How can a binder cover a stretch of oily helical surface while also accommodating the charged side chains along its rim? That is the problem posed by this site on the transcription regulator PadR N-terminal domain-containing protein from a Thermoprotei archaeon.

The target sequence: MVAMVKPREMLRILVLSVIATGEAHGYEVRNRISQLTEEQVKLSPGILYPLLLILRREGLIEVVKEYKEGRRKKVYRLTLKGREYLTPRLPIVVRTLRRVADFLERVHELLEEGESAEAAYREILLHEREVLLDLKKRIERRIEAIDQLVSGEE

The starting design, a 91-residue minibinder: RKLTPAEELFLAVFFPWNAAAEEIVEEAEKEDDDDGELDEDEKKAVREFRKKLRKGRRLLIRVLSGKASDDEIDQAIRYARSLASIFFGAQ

The predicted pose of the binder on its target:
């Protein structure tokens, strides 16, 4: 299986991007993700809080306020390191997430309709083909850029 | 019943997502000291989610290796369907 962006990285970028829209408590991050994805993604507390902890330990987010009472203890914001990490990665991750979601939705529809294995398999192959073609374009563009840099030195 | 090629690929796509979630939870818990960053409700949610992920991993492995009952195949499909929209939050 060819993976362009690992699921772990997609989750990290999703959380970072939501915090980038404004300082947030953990519950607000969860709500914003749900709204942004039209209820397609609901990060449970069981994965959200470990993600926040890891991102904080890596210095990508920081706590700017802390309340000692109640369940809304910490307000998070991006650090400079977090912004520098997020900016170049966000467009690729967003595109990858959209493709994965569209693909899974299509497979789910085929499962509900009881489509023949051949029809469902064809859709899966067409999706994989699109992913491979996009990767090929990126490789070709990078090779062209290298070629121009080497040629331009003359 | 038999796993269709579409069902097999559908489940296989979610295996890396399930694994990534397990890694995240495990990484967060490796420095398992009382740093005060998670309250008891949050710690409970993490433990319960880890249990679900472990059961999900074992179920996916059994189904993808051909060792699952018909009920387990249906459970795996329901589990995988929940991942795109509710994998990370819903019961």

Every structure and binding outcome here is a computer prediction, not a measurement. Each step mutates the best design so far, called the reference, and is compared with it.

## A20V and F49D

In the binder, A20 on helix 1 rests against target P7 and R8, and F49 on helix 2 covers target S44, G46 and I47. Do A20V and F49D hold the target more firmly?

No, less firmly, the prediction says. V20 retains only target R8, while D49 hydrogen-bonds to target S44 and the G46 backbone but leaves I47. Those bonds may not repay the lost aromatic cover, though the larger valine could share the blame.

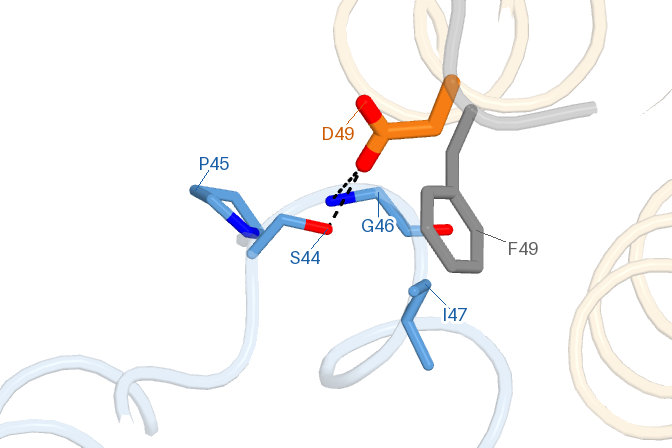
F49D beside target S44, G46 and I47, with the old side chain gray, the new one orange and the target blue. The close-ups each come from a single predicted structure, whose polar contacts are dashed; some don't hold up in repeat predictions, and the text doesn't count them.

## L9A and E37D

Binder L9 in helix 1 touches target I124, and loop residue E37 meets target L53, R56 and K74. Would L9A with E37D be a setback?

No, in the model it is more like standing still, and the reference stays. A9 still reaches target I124, and D37 forms salt bridges with target R56 and K74, so the shorter side chains apparently do similar work.

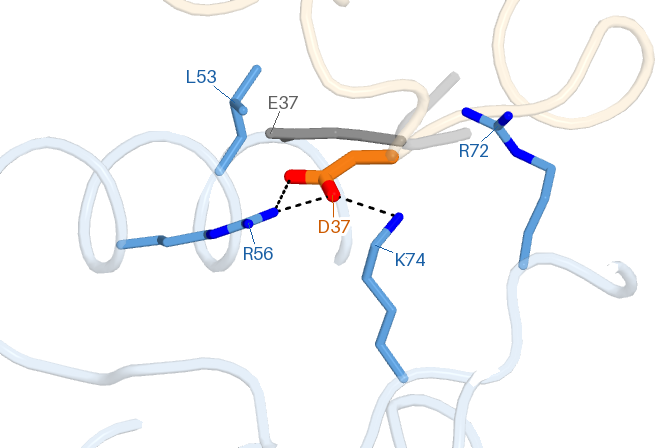
E37D among target L53, R56, R72 and K74.

## E42Q

Binder E42 in helix 2 lies against target Y49. What does E42Q do to affinity?

It raises the predicted affinity, giving a new reference. Q42 touches the same tyrosine, so its contacts leave the gain unexplained. Perhaps a neutral amide is easier to shield from water than a carboxylate.

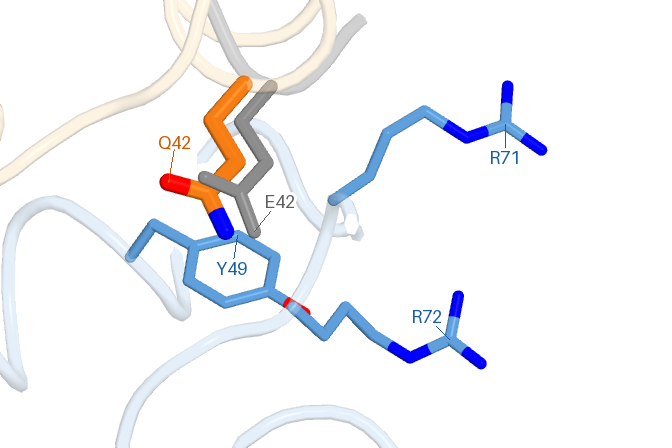
E42Q near target Y49, R71 and R72.

## L9A and V46T

Binder L9 now meets target F103 and A120, while V46 in helix 2 sits on target G46 and P50. Suppose we introduce L9A and V46T: what happens to binding?

It is expected to weaken. A9 merely grazes target L125, and T46 keeps only target P50. Since L9A was tolerated earlier, the polar threonine is a suspect, but this time alanine also gives up packing.

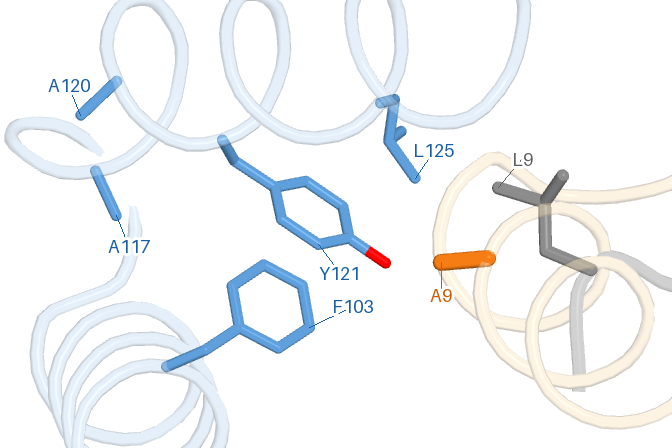
L9A with target F103, A120 and L125.

## A20R and S85P

Binder A20 nestles against target P7 and R8, and S85 in helix 3 just brushes target V41. Do A20R and S85P tighten the grip?

No, the predicted grip is far weaker. The binder cannot be placed reliably, leaving no contacts to read. Arginine might crowd and repel target R8, and proline might disrupt helix 3.

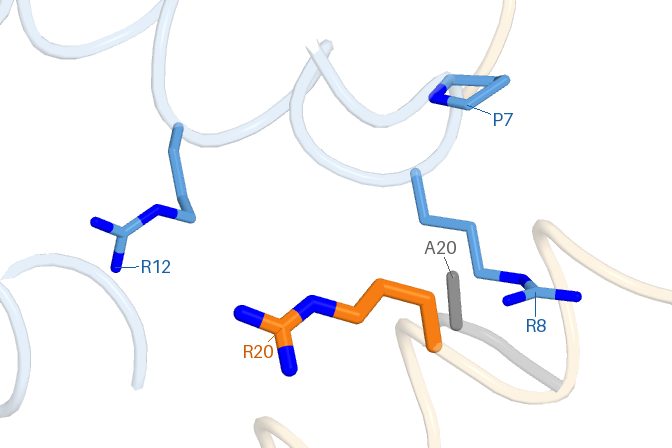
A20R with target P7, R8 and R12.

## L38F

Binder loop residue L38 leans on target Y49 and L53. Would L38F lose ground?

No, computed binding is about level, and leucine stays. The ring meets the same partners, apparently exchanging one adequate nonpolar surface for another.

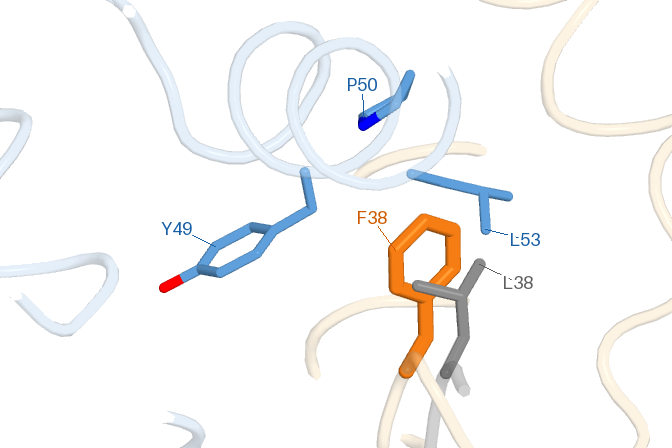
L38F beside target Y49, P50 and L53.

## A20N and E23Q

Binder A20 contacts target P7 and R8, while E23, a turn along helix 1, hardly reaches that arginine. What do A20N and E23Q do to affinity?

They lower it in the model. N20 adds a hydrogen bond to the target R8 backbone, Q23 has no lasting partner, and binder F10 and F14 lose target L104. Extra bulk at position 20 may nudge the helix, although that mutation is not tested alone.

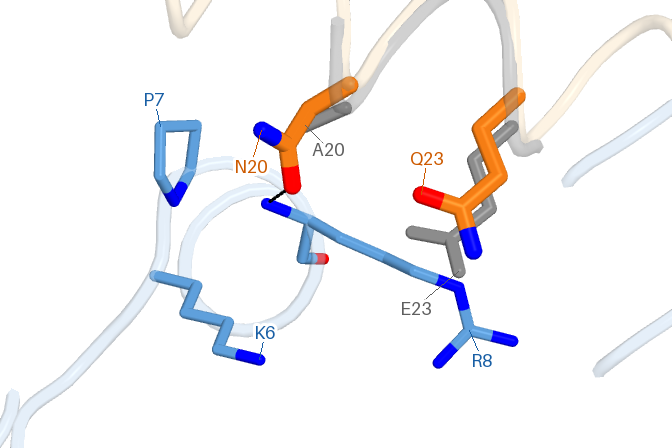
A20N and E23Q near target K6, P7 and R8.

## V13I and A28S

On binder helix 1, V13 touches target F103 and L104, and A28 touches target P50 and I54. If we make V13I and A28S, how does binding respond?

It is predicted to weaken. I13 loses target L104, while S28 keeps its neighbours and gains a backbone hydrogen bond with target R57. Either a poorer fit at 13 or a hydroxyl in nonpolar surroundings could be responsible.

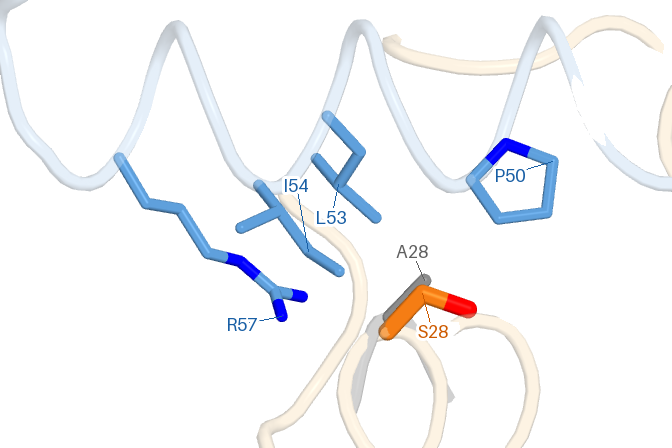
A28S among target P50, I54 and R57.

## V46Y and G89W

Binder V46 covers target G46 and P50, and G89 in the tail skims target Q40 and V41. Is the target held more firmly with V46Y and G89W?

No, less firmly, by computation. Y46 finds no new partner, and W89 makes a backbone-to-backbone hydrogen bond with target Q40. Binder F10 and F14 again lose target L104, suggesting that the added bulk disturbs existing packing.

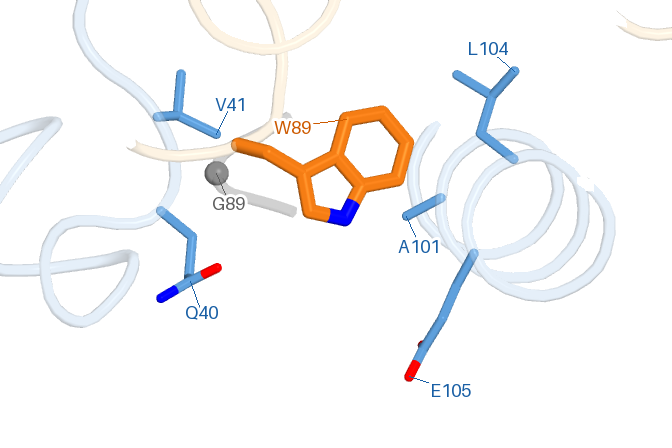
G89W with target Q40, V41 and L104.

## E31M and A90M

Binder E31 in helix 1 touches target L53, while A90 in the tail has no settled contact. Would E31M and A90M take us backward?

No, forward: predicted binding improves, and both mutations join the reference. M31 spreads over target L53, I54 and R57, and M90 reaches target L104, E105 and H108. Flexible methionines plausibly extend the buried surface, though we cannot divide the credit.

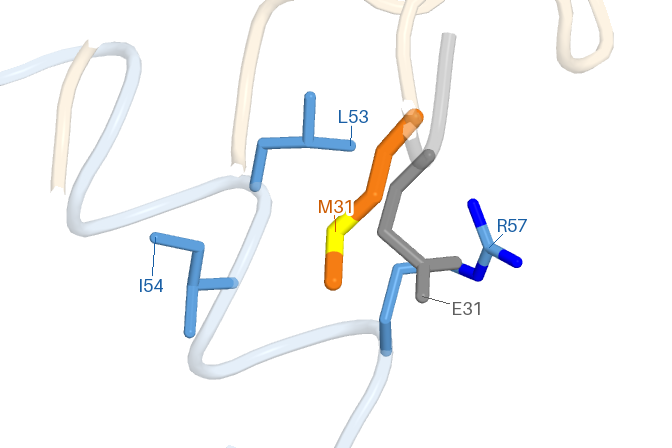
E31M against target L53, I54 and R57.

## E27I

Binder E27 in helix 1 forms a salt bridge with target R8 and touches I54, but lies near the target's negative E58. What does E27I do to affinity?

It leaves modelled affinity about unchanged and is not kept. I27 retains target I54, and losing an attraction together with a repulsion may roughly cancel.

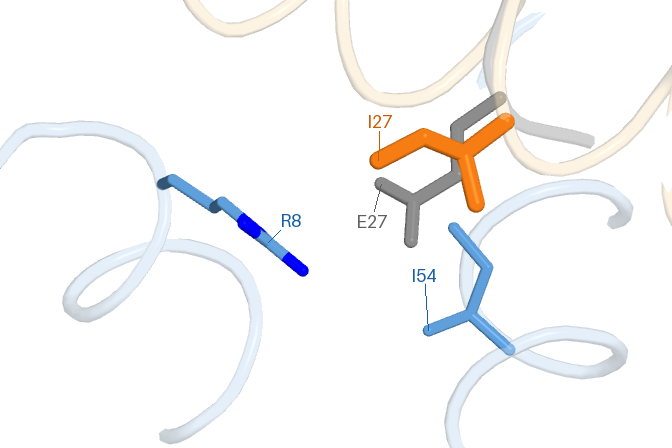
E27I beside target R8 and I54.

## Q42M and R81Y

Binder Q42 rests on target Y49, and R81 in helix 3 hydrogen-bonds to target H108. Suppose we make Q42M and R81Y: what follows?

Binding is expected to weaken. M42 keeps its partner, while Y81 keeps the hydrogen bond and presses against target H108 and L111, so these contacts offer little explanation. Elsewhere, binder E37 loses its hydrogen bond with target K74, which may contribute.

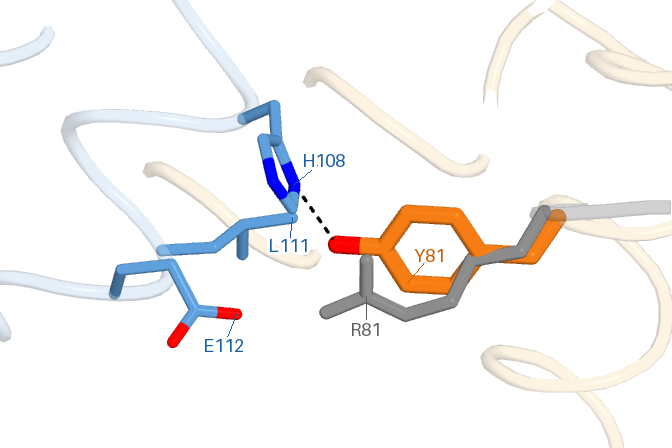
R81Y with target H108, L111 and E112.

## D34E and L38F

Binder D34, at the end of helix 1, scarcely reaches target R57, and L38 now only grazes target Y49. Do D34E and L38F give a firmer hold?

Yes, the predicted hold is firmer, and both are carried forward. E34 forms a salt bridge with target R57, and F38 covers target Y49, P50 and L53. L38F alone made little difference earlier, so either E34 helps or the ring matters more once leucine's packing has loosened.

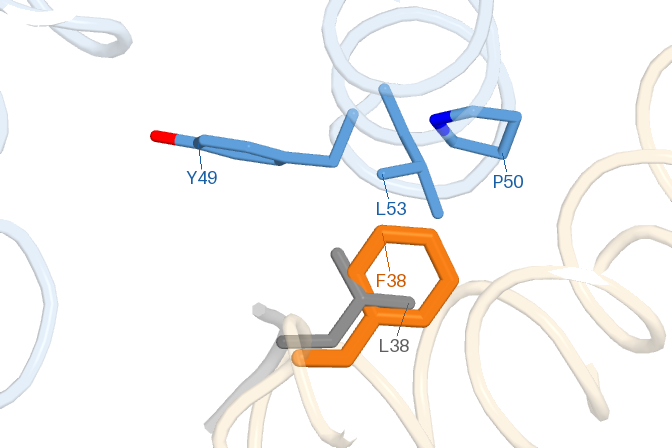
L38F against target Y49, P50 and L53.

## A28F and Q42I

Binder A28 fits against target P50 and I54, and Q42 against target Y49. Would A28F and Q42I set the binder back?

Yes, computed binding worsens. F28 trades target I54 for L53, I42 keeps the tyrosine, and binder D35 loses its salt bridge with target R57. The ring may be too large here, or position 42 may miss its amide.

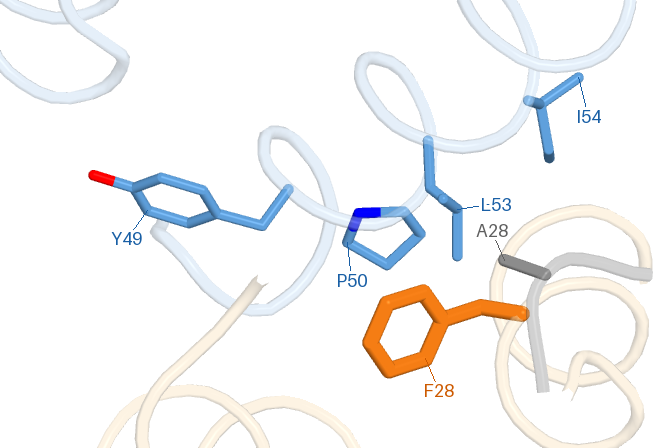
A28F among target Y49, P50, L53 and I54.

## W17R and F87L

Binder W17 in helix 1 lies on target P7, M10 and L11, and F87 in helix 3 on target L11 and L43. What do W17R and F87L do to affinity?

They lower predicted affinity sharply. Neither new residue holds a stable contact, and the binder shifts position. The two rings probably anchor it together around target L11.

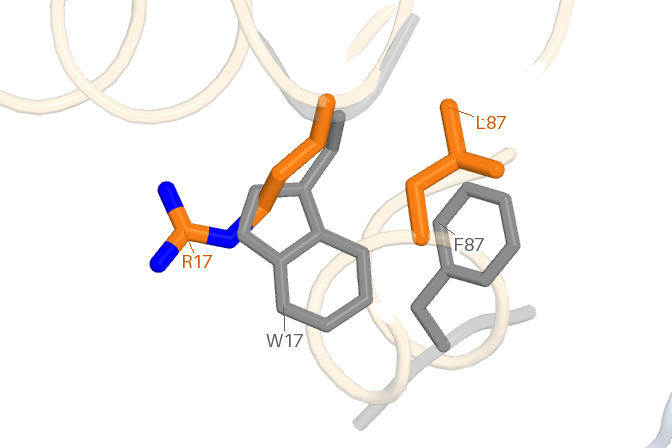
W17R and F87L, with the old binder laid onto the new pose and no target residue near enough to draw.

## E34V and Q91S

Binder E34 pairs with target R57, and terminal Q91 lightly brushes target Q40 and H108. If E34V and Q91S go in, what becomes of binding?

Little change is predicted, so the reference stands. V34 loses the salt bridge, and S91 only skims target H108. That bridge therefore looks dispensable, hinting that F38 mattered more in the earlier pair.

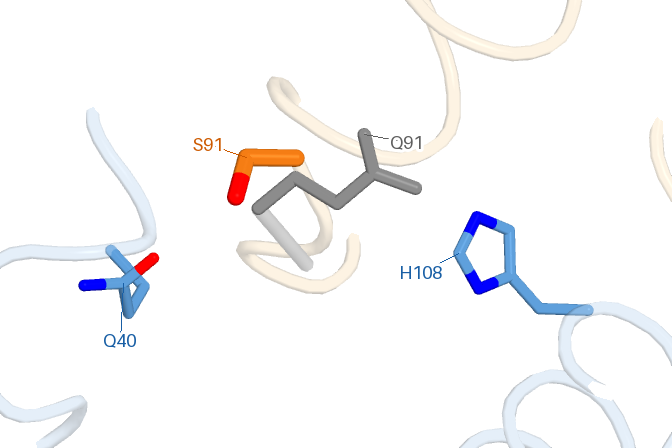
Q91S near target Q40 and H108.

## What this target asks for

The best design carries E31M, D34E, L38F, E42Q and A90M. It is predicted to bind far better than the start, with a confidently modelled interface.

Its sequence: RKLTPAEELFLAVFFPWNAAAEEIVEEAEKMDDEDGEFDEDQKKAVREFRKKLRKGRRLLIRVLSGKASDDEIDQAIRYARSLASIFFGMQ

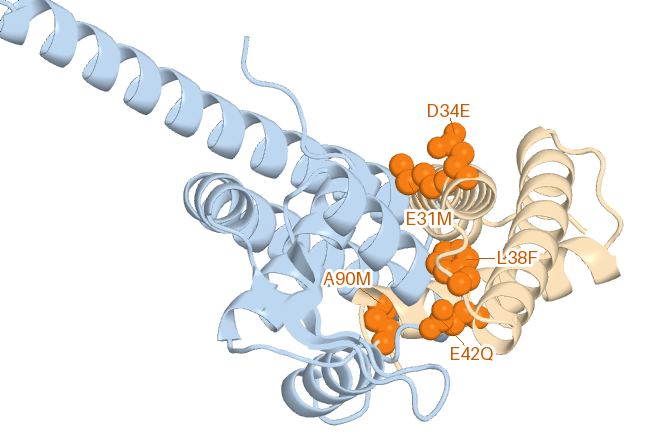
The final complex, with the target pale blue, the binder pale orange and the mutated side chains as orange spheres.

The predictions favor a broad nonpolar face. Binder F10, V13 and F14 gather at target L104, aromatic W17 and F87 flank target L11, and I24, V46 and F49 cover the target's G46 to I54 stretch. They also favor neutral glutamine at binder position 42 and, on evidence from paired mutations, methionines at 31 and 90 and phenylalanine at 38. At the rim, either acid at binder position 37 pairs with target R56, while the salt bridges from positions 27 and 34 appear optional.

The same predictions argue for keeping alanine at binder positions 20 and 28 and valine at 46, and against putting charges in place of the rings at 17 and 49. Those warnings all come from paired mutations, but they suggest a common lesson: avoid giving up close nonpolar packing for an extra hydrogen bond.